# A helical minibinder against a DprA winged helix protein

We began with an 89-residue minibinder that laid two helices against a largely helical face of its target, a DprA winged helix domain-containing protein from a Planctomycetota bacterium.

Starting design: MEEKSMSKKETRKYLLRMLRMMKQGVRTIFDLPEFLIQLIKEQAEEEEEEEEEREAYMKMIKEVIQDIFKAAERLYNIIKDLFRFIRRQ

Target: MATNLLALVERIRIALEETGTLSHAELHALVGDGEPPSHLDQALRFLHGREAILIDASDQSVHLRAHVTNSVLEALRYGPVSLDALAAKTPVSIAMVCDVLGWLEREGRIRIDPDDVVSM

Nothing here was measured; every structure and outcome was a computed prediction.

At the center, binder L32, F35, L39, M60 and V64 covered a hydrophobic patch formed by target L5, L6, V9 and F46. Salt bridges bordered it, joining binder D31 to target R45, and binder E63 and D67 to target R50. Farther along, the basic beginning of the binder's first helix met target E105, D115 and D116.

Each trial made substitutions in the binder, working from the best design so far, and only improvements were carried forward.

## R17W

Our first substitution, R17W, was predicted to impair binding. The arginine had formed a salt bridge with target E105, which tryptophan could not replace. That loss may have mattered in this background, but the variant could not be placed reliably.

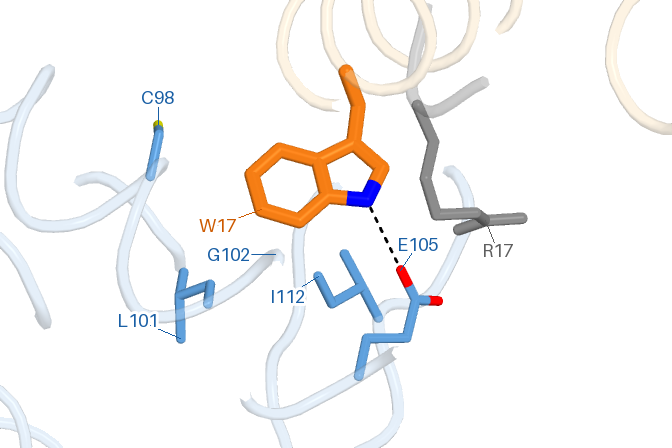
R17W near target G102 and E105, with the old side chain gray, the new one orange and target residues blue. In every panel, a dashed line is a polar contact in that particular model; a bond that most other predictions lack is treated as absent in the text.

## Q24N/Q38V

Q24N/Q38V left predicted affinity about the same. The shorter N24 lost a hydrogen bond to the backbone of target D99, while V38 gave up one to target Q42 and touched target L5. New contacts elsewhere, including binder M21 against target G102 and R106, may have compensated.

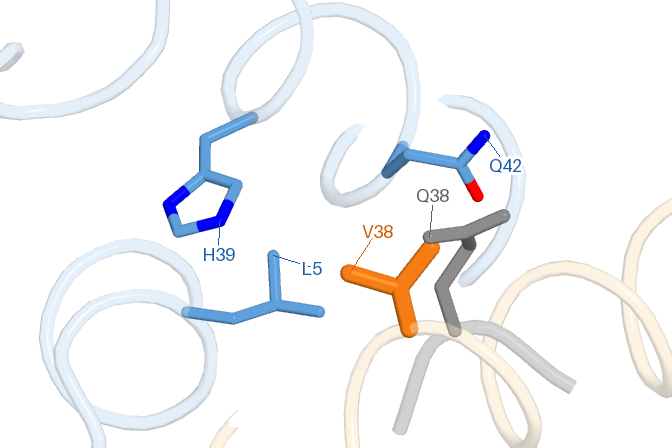
Q38V beside target L5, H39 and Q42.

## Q24F

With Q24F, predicted affinity was lower. Glutamine had touched target W103 and hydrogen-bonded to the backbone of target D99. The ring merely rested against D99, apparently a poor exchange.

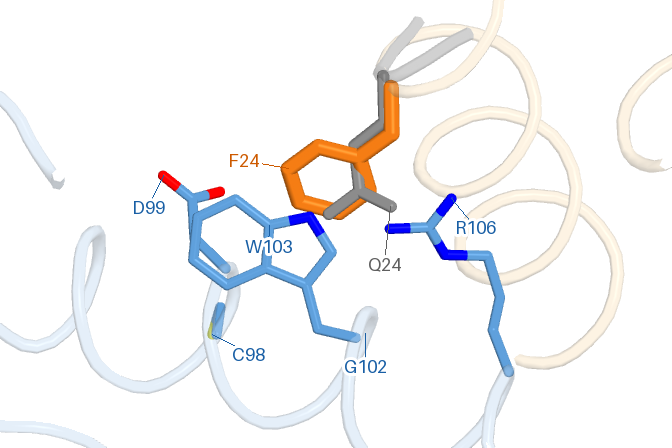
Q24F among target D99, G102 and W103.

## D31L/F35M/Q38G/L39N

D31L/F35M/Q38G/L39N was predicted to impair binding severely, and no dependable pose emerged. The original residues had engaged target R45, Q42 and the hydrophobic patch. Losing those contacts could have been responsible, as could putting a flexible glycine in a helix.

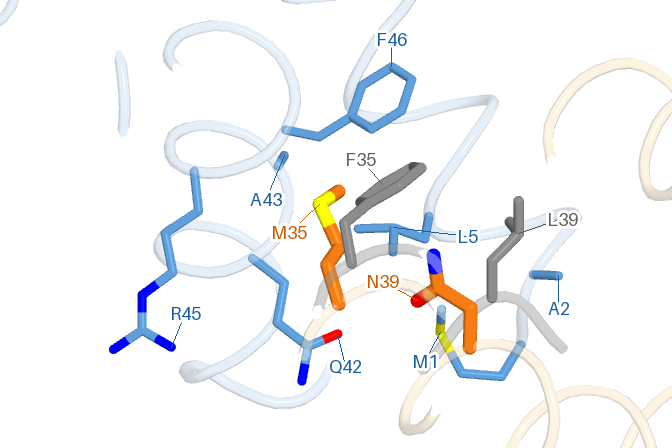
F35M/L39N near target L5, Q42 and F46.

## R17W/L32F/E34Q/I78A

Predicted affinity was higher with R17W/L32F/E34Q/I78A, which became the best design so far. The binder shifted, and W17 lay against target G102, W103 and R106, while binder K13 took over the salt bridge to target E105. F32 kept leucine's partners, target F46, G49 and R50, with a broader surface. Binder positions 34 and 78 made no lasting contact before or after.

Notice that R17W had been unfavorable alone. Its effect may have depended on its companions, and we could not credit any single substitution.

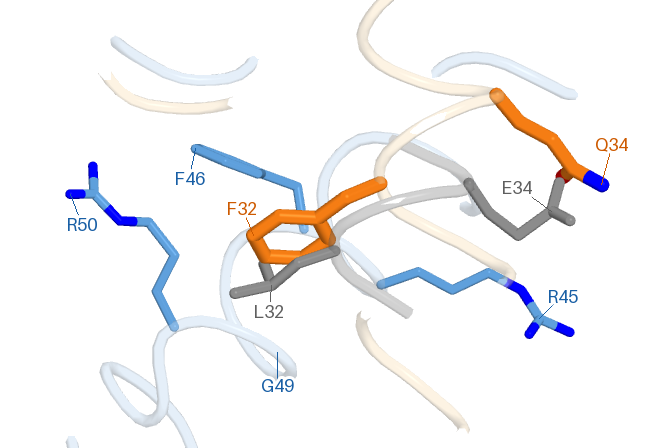
L32F/E34Q with target F46, G49 and R50.

## T28N

T28N was predicted to improve binding greatly, and it was carried forward. After the shift, threonine had only grazed target G49. Asparagine settled against it and hydrogen-bonded to its backbone. Glycine leaves its backbone accessible, and the small amide probably had the reach to use it.

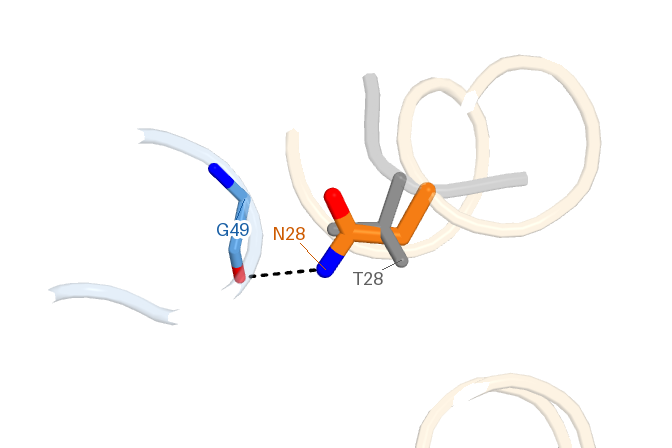
T28N beside target G49.

## E42K

The charge reversal E42K gave much lower predicted affinity. Glutamate had touched target N4 and L5 and hydrogen-bonded to the L5 backbone. The variant's placement was uncertain, but the start of a target helix, with its exposed NH groups, plausibly suited an acid better than a lysine.

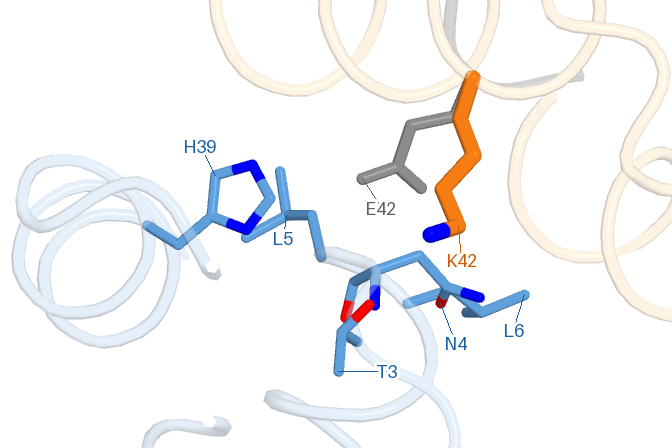
E42K laid onto the earlier pose, near target N4, L5 and L6.

## K13M/D31F/F35V/D67M

Next came K13M/D31F/F35V/D67M, predicted to impair binding strongly. It removed the acids paired with target R45 and R50, along with the ring covering target L5, V9 and F46. Without a reliable pose, we could not separate these losses.

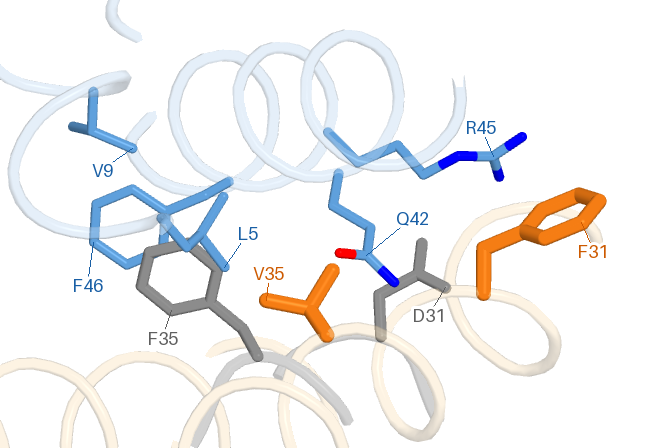
D31F/F35V near target L5, R45 and F46.

## Q24F/F35I/L39I/E63A

Predicted affinity was far lower for Q24F/F35I/L39I/E63A, which found no convincing placement. Alanine could not keep the salt bridge to target R50. The isoleucines were still hydrophobic, but their branched shapes may have fitted the target patch poorly.

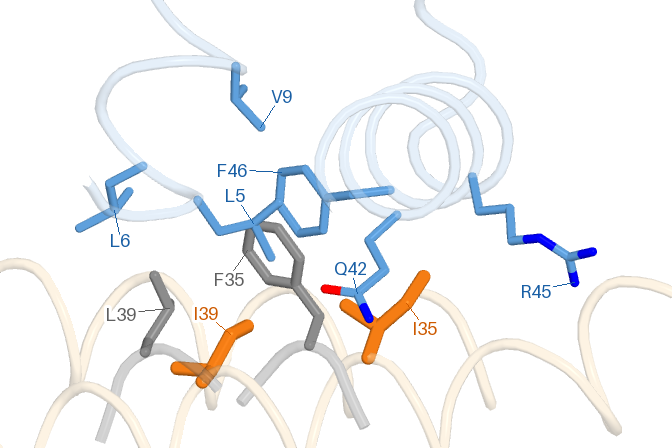
F35I/L39I with target L5, L6, V9 and F46.

## F35V/Y57A/M60F/E63D

F35V/Y57A/M60F/E63D was predicted to impair binding heavily. Binder F35, Y57 and M60 had all touched the hydrophobic patch, and E63 had reached target R50. Resizing them together probably spoiled the fit, although the new arrangement remained unclear.

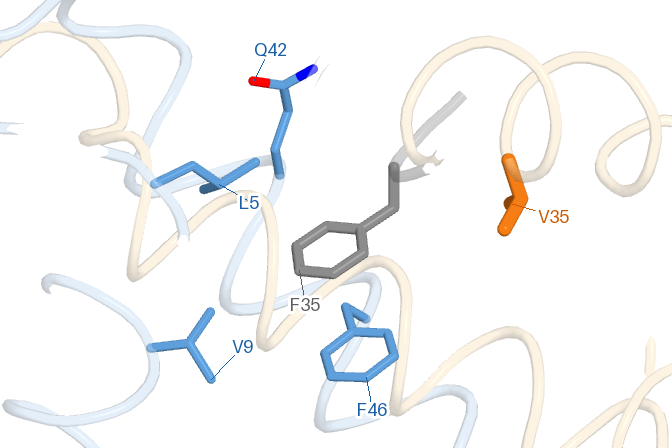
F35V laid onto the earlier pose, beside target L5, V9 and F46.

## D67Y

D67Y alone made predicted affinity much lower. Aspartate had paired with target R50, whereas the tyrosine variant had no trustworthy pose. Lost charge, added bulk or both could have explained it.

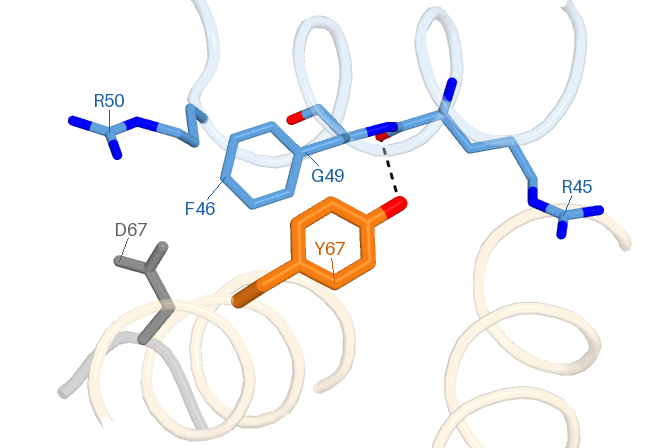
D67Y near target F46 and R50.

## D31E/A56E

D31E/A56E was predicted to impair binding. The longer E31 kept the salt bridge to target R45 but lost the close packing, and binder position 56 still only brushed target L6. The cost may have come from that looser fit or from placing a charge beside a leucine.

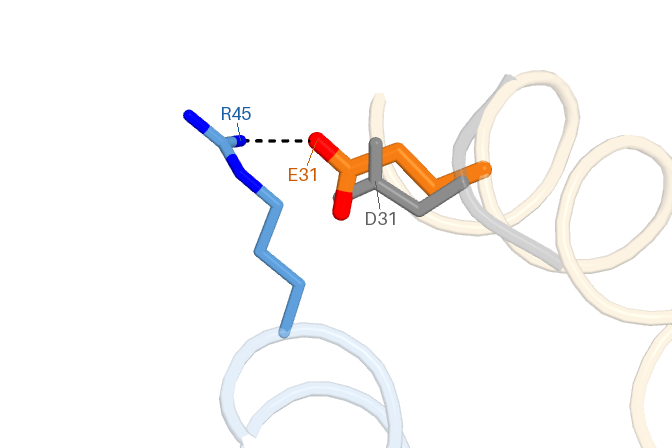
D31E beside target R45.

## K9V/F35L/M60W/D67W

For K9V/F35L/M60W/D67W, predicted affinity was far lower and the pose unresolved. The side chains that had bonded to the target's P114 backbone and R50 were gone. A smaller residue at binder position 35 and a bulkier one at 60 may also have disturbed the core.

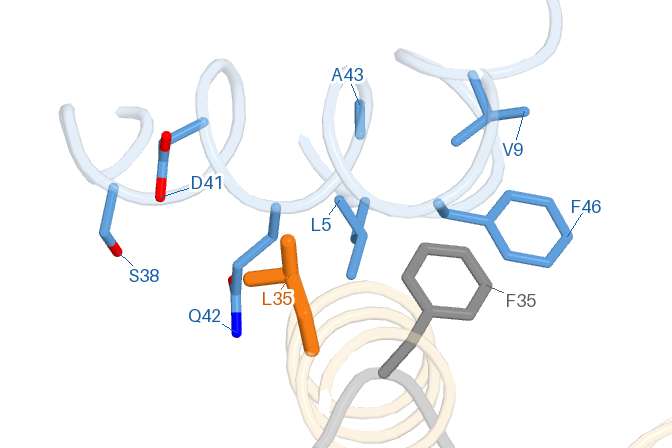
F35L laid onto the earlier pose, near target L5, V9 and F46.

## Q24M

Q24M lowered predicted affinity. Methionine, like glutamine before it, only skimmed target H48 and G49, so local contacts did not explain the result. Elsewhere, binder R20 and D31 lost packing against target D99 and R45, respectively.

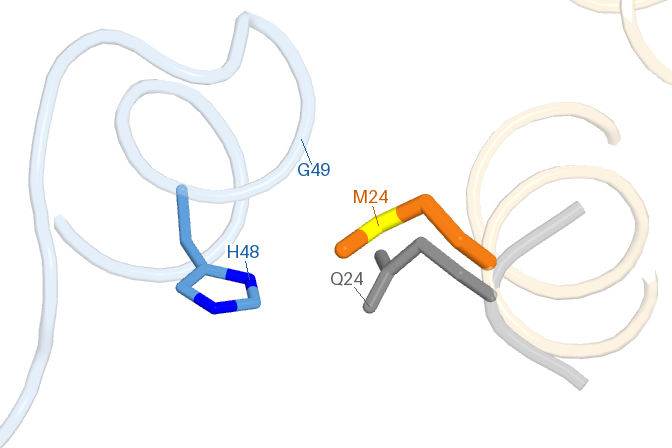
Q24M near target H48 and G49.

## R74F

R74F was predicted to impair binding greatly. Arginine had scarcely reached target E51, and phenylalanine actually gained contact with target W103. However, binder L39 lost its packing against target L6, as did binder R20 against target D99. The new contact may have come at the expense of the wider fit.

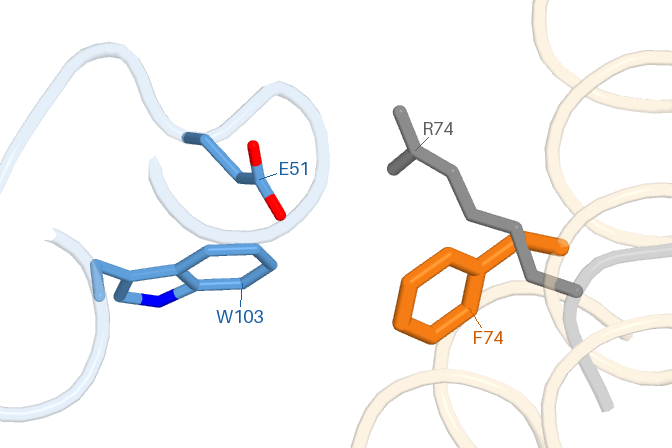
R74F with target E51 and W103.

## N28F

With N28F, predicted affinity was much lower. Phenylalanine could not make asparagine's hydrogen bond to the target G49 backbone and was probably too large for so close an approach. No clear binding arrangement remained.

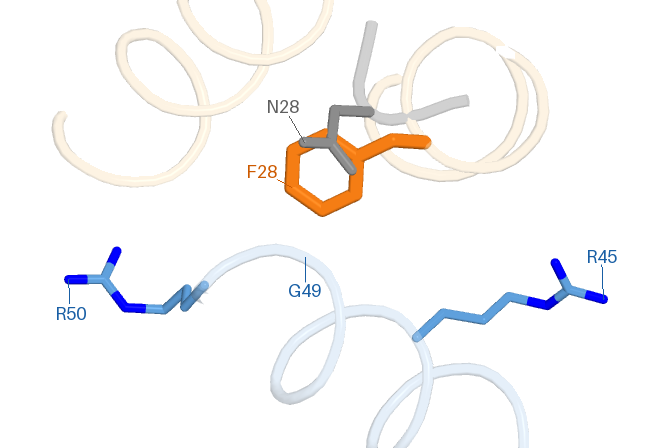
N28F near target R45, G49 and R50.

## D31Y/F32M/F35L/V64Y

D31Y/F32M/F35L/V64Y was predicted to impair binding sharply, leaving the placement in doubt. It removed the acid facing target R45 and reshaped the side chains around target F46. Either change could have unsettled the center of the interface.

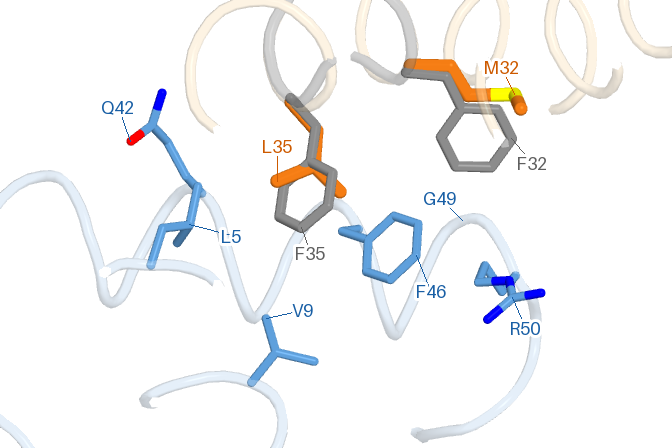
F32M/F35L laid onto the earlier pose, with target L5, F46 and R50.

## R20D/L39R/E42R/E53R

Predicted affinity fell far lower with R20D/L39R/E42R/E53R. An acid replaced the salt-bridge partner of target D99, and arginines replaced residues near target N4, L5 and L6. Both regions plausibly became mismatched, though no dependable pose showed how.

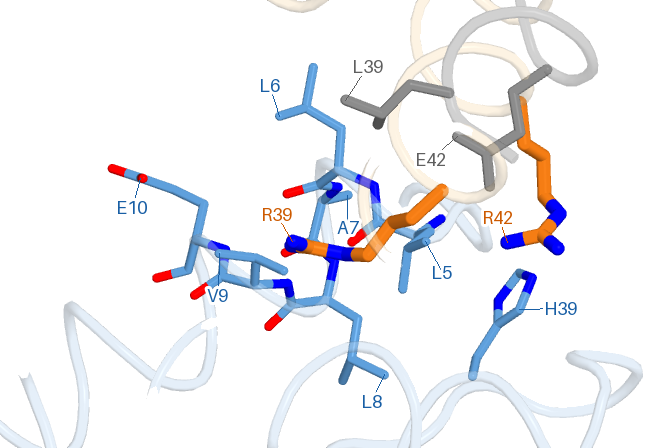
L39R/E42R laid onto the earlier pose, near target L5, L6 and H39.

## K13R/M18S

K13R/M18S was predicted to improve binding, and both substitutions were kept. In the best design so far, K13 had made only glancing contact with target I112. Arginine lay against that residue, hydrogen-bonded to its backbone and formed a salt bridge with target E105. Serine lost methionine's faint contact with target R106. The broad guanidinium group offered the likelier explanation, but it was never tested alone.

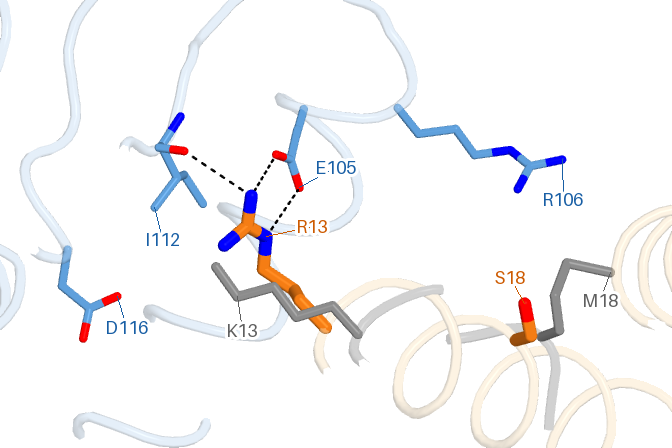
K13R/M18S with target E105, R106, I112 and D116.

## The final design: K13R/R17W/M18S/T28N/L32F/E34Q/I78A

That brought us to the best design overall, with a confidently modelled interface and much higher predicted affinity than the start.

Final design: MEEKSMSKKETRRYLLWSLRMMKQGVRNIFDFPQFLIQLIKEQAEEEEEEEEEREAYMKMIKEVIQDIFKAAERLYNAIKDLFRFIRRQ

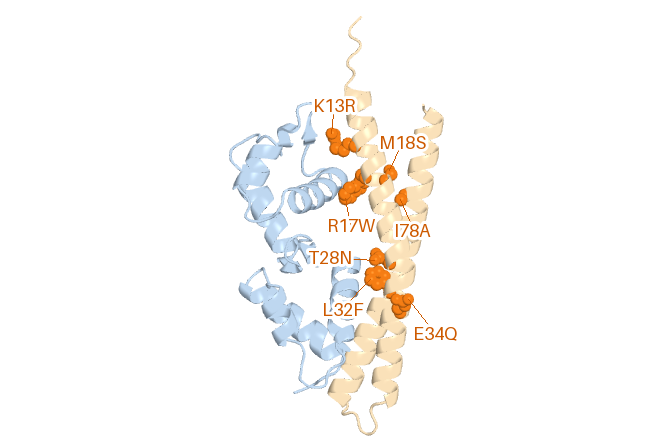
The final complex, with the target pale blue, the binder pale orange and substituted side chains as orange spheres.

So what did this target want? The predictions favored a fitted hydrophobic center, with binder F32, F35, L39, Y57, M60 and V64 over target L5, L6, V9 and F46. Every variant lacking F35 fared far worse, though all carried other substitutions too.

Around that center, they favored acids at binder positions 31, 63 and 67 for target R45 and R50. They also favored partners for the target backbone: a small amide at binder position 28 for G49, and glutamate at 42 for L5 and L6. Toward the binder's N-terminus, R13 and R20 met target E105 and D99, and W17 covered target G102 and W103, although R13 and W17 were favored only in combinations.

The predictions argued against positive charge at binder position 42, aromatic bulk at 28, 67 or 74, and large hydrophobic side chains at 24. At the polar rim, matching charges and hydrogen bonds generally appeared more useful than adding hydrophobic surface.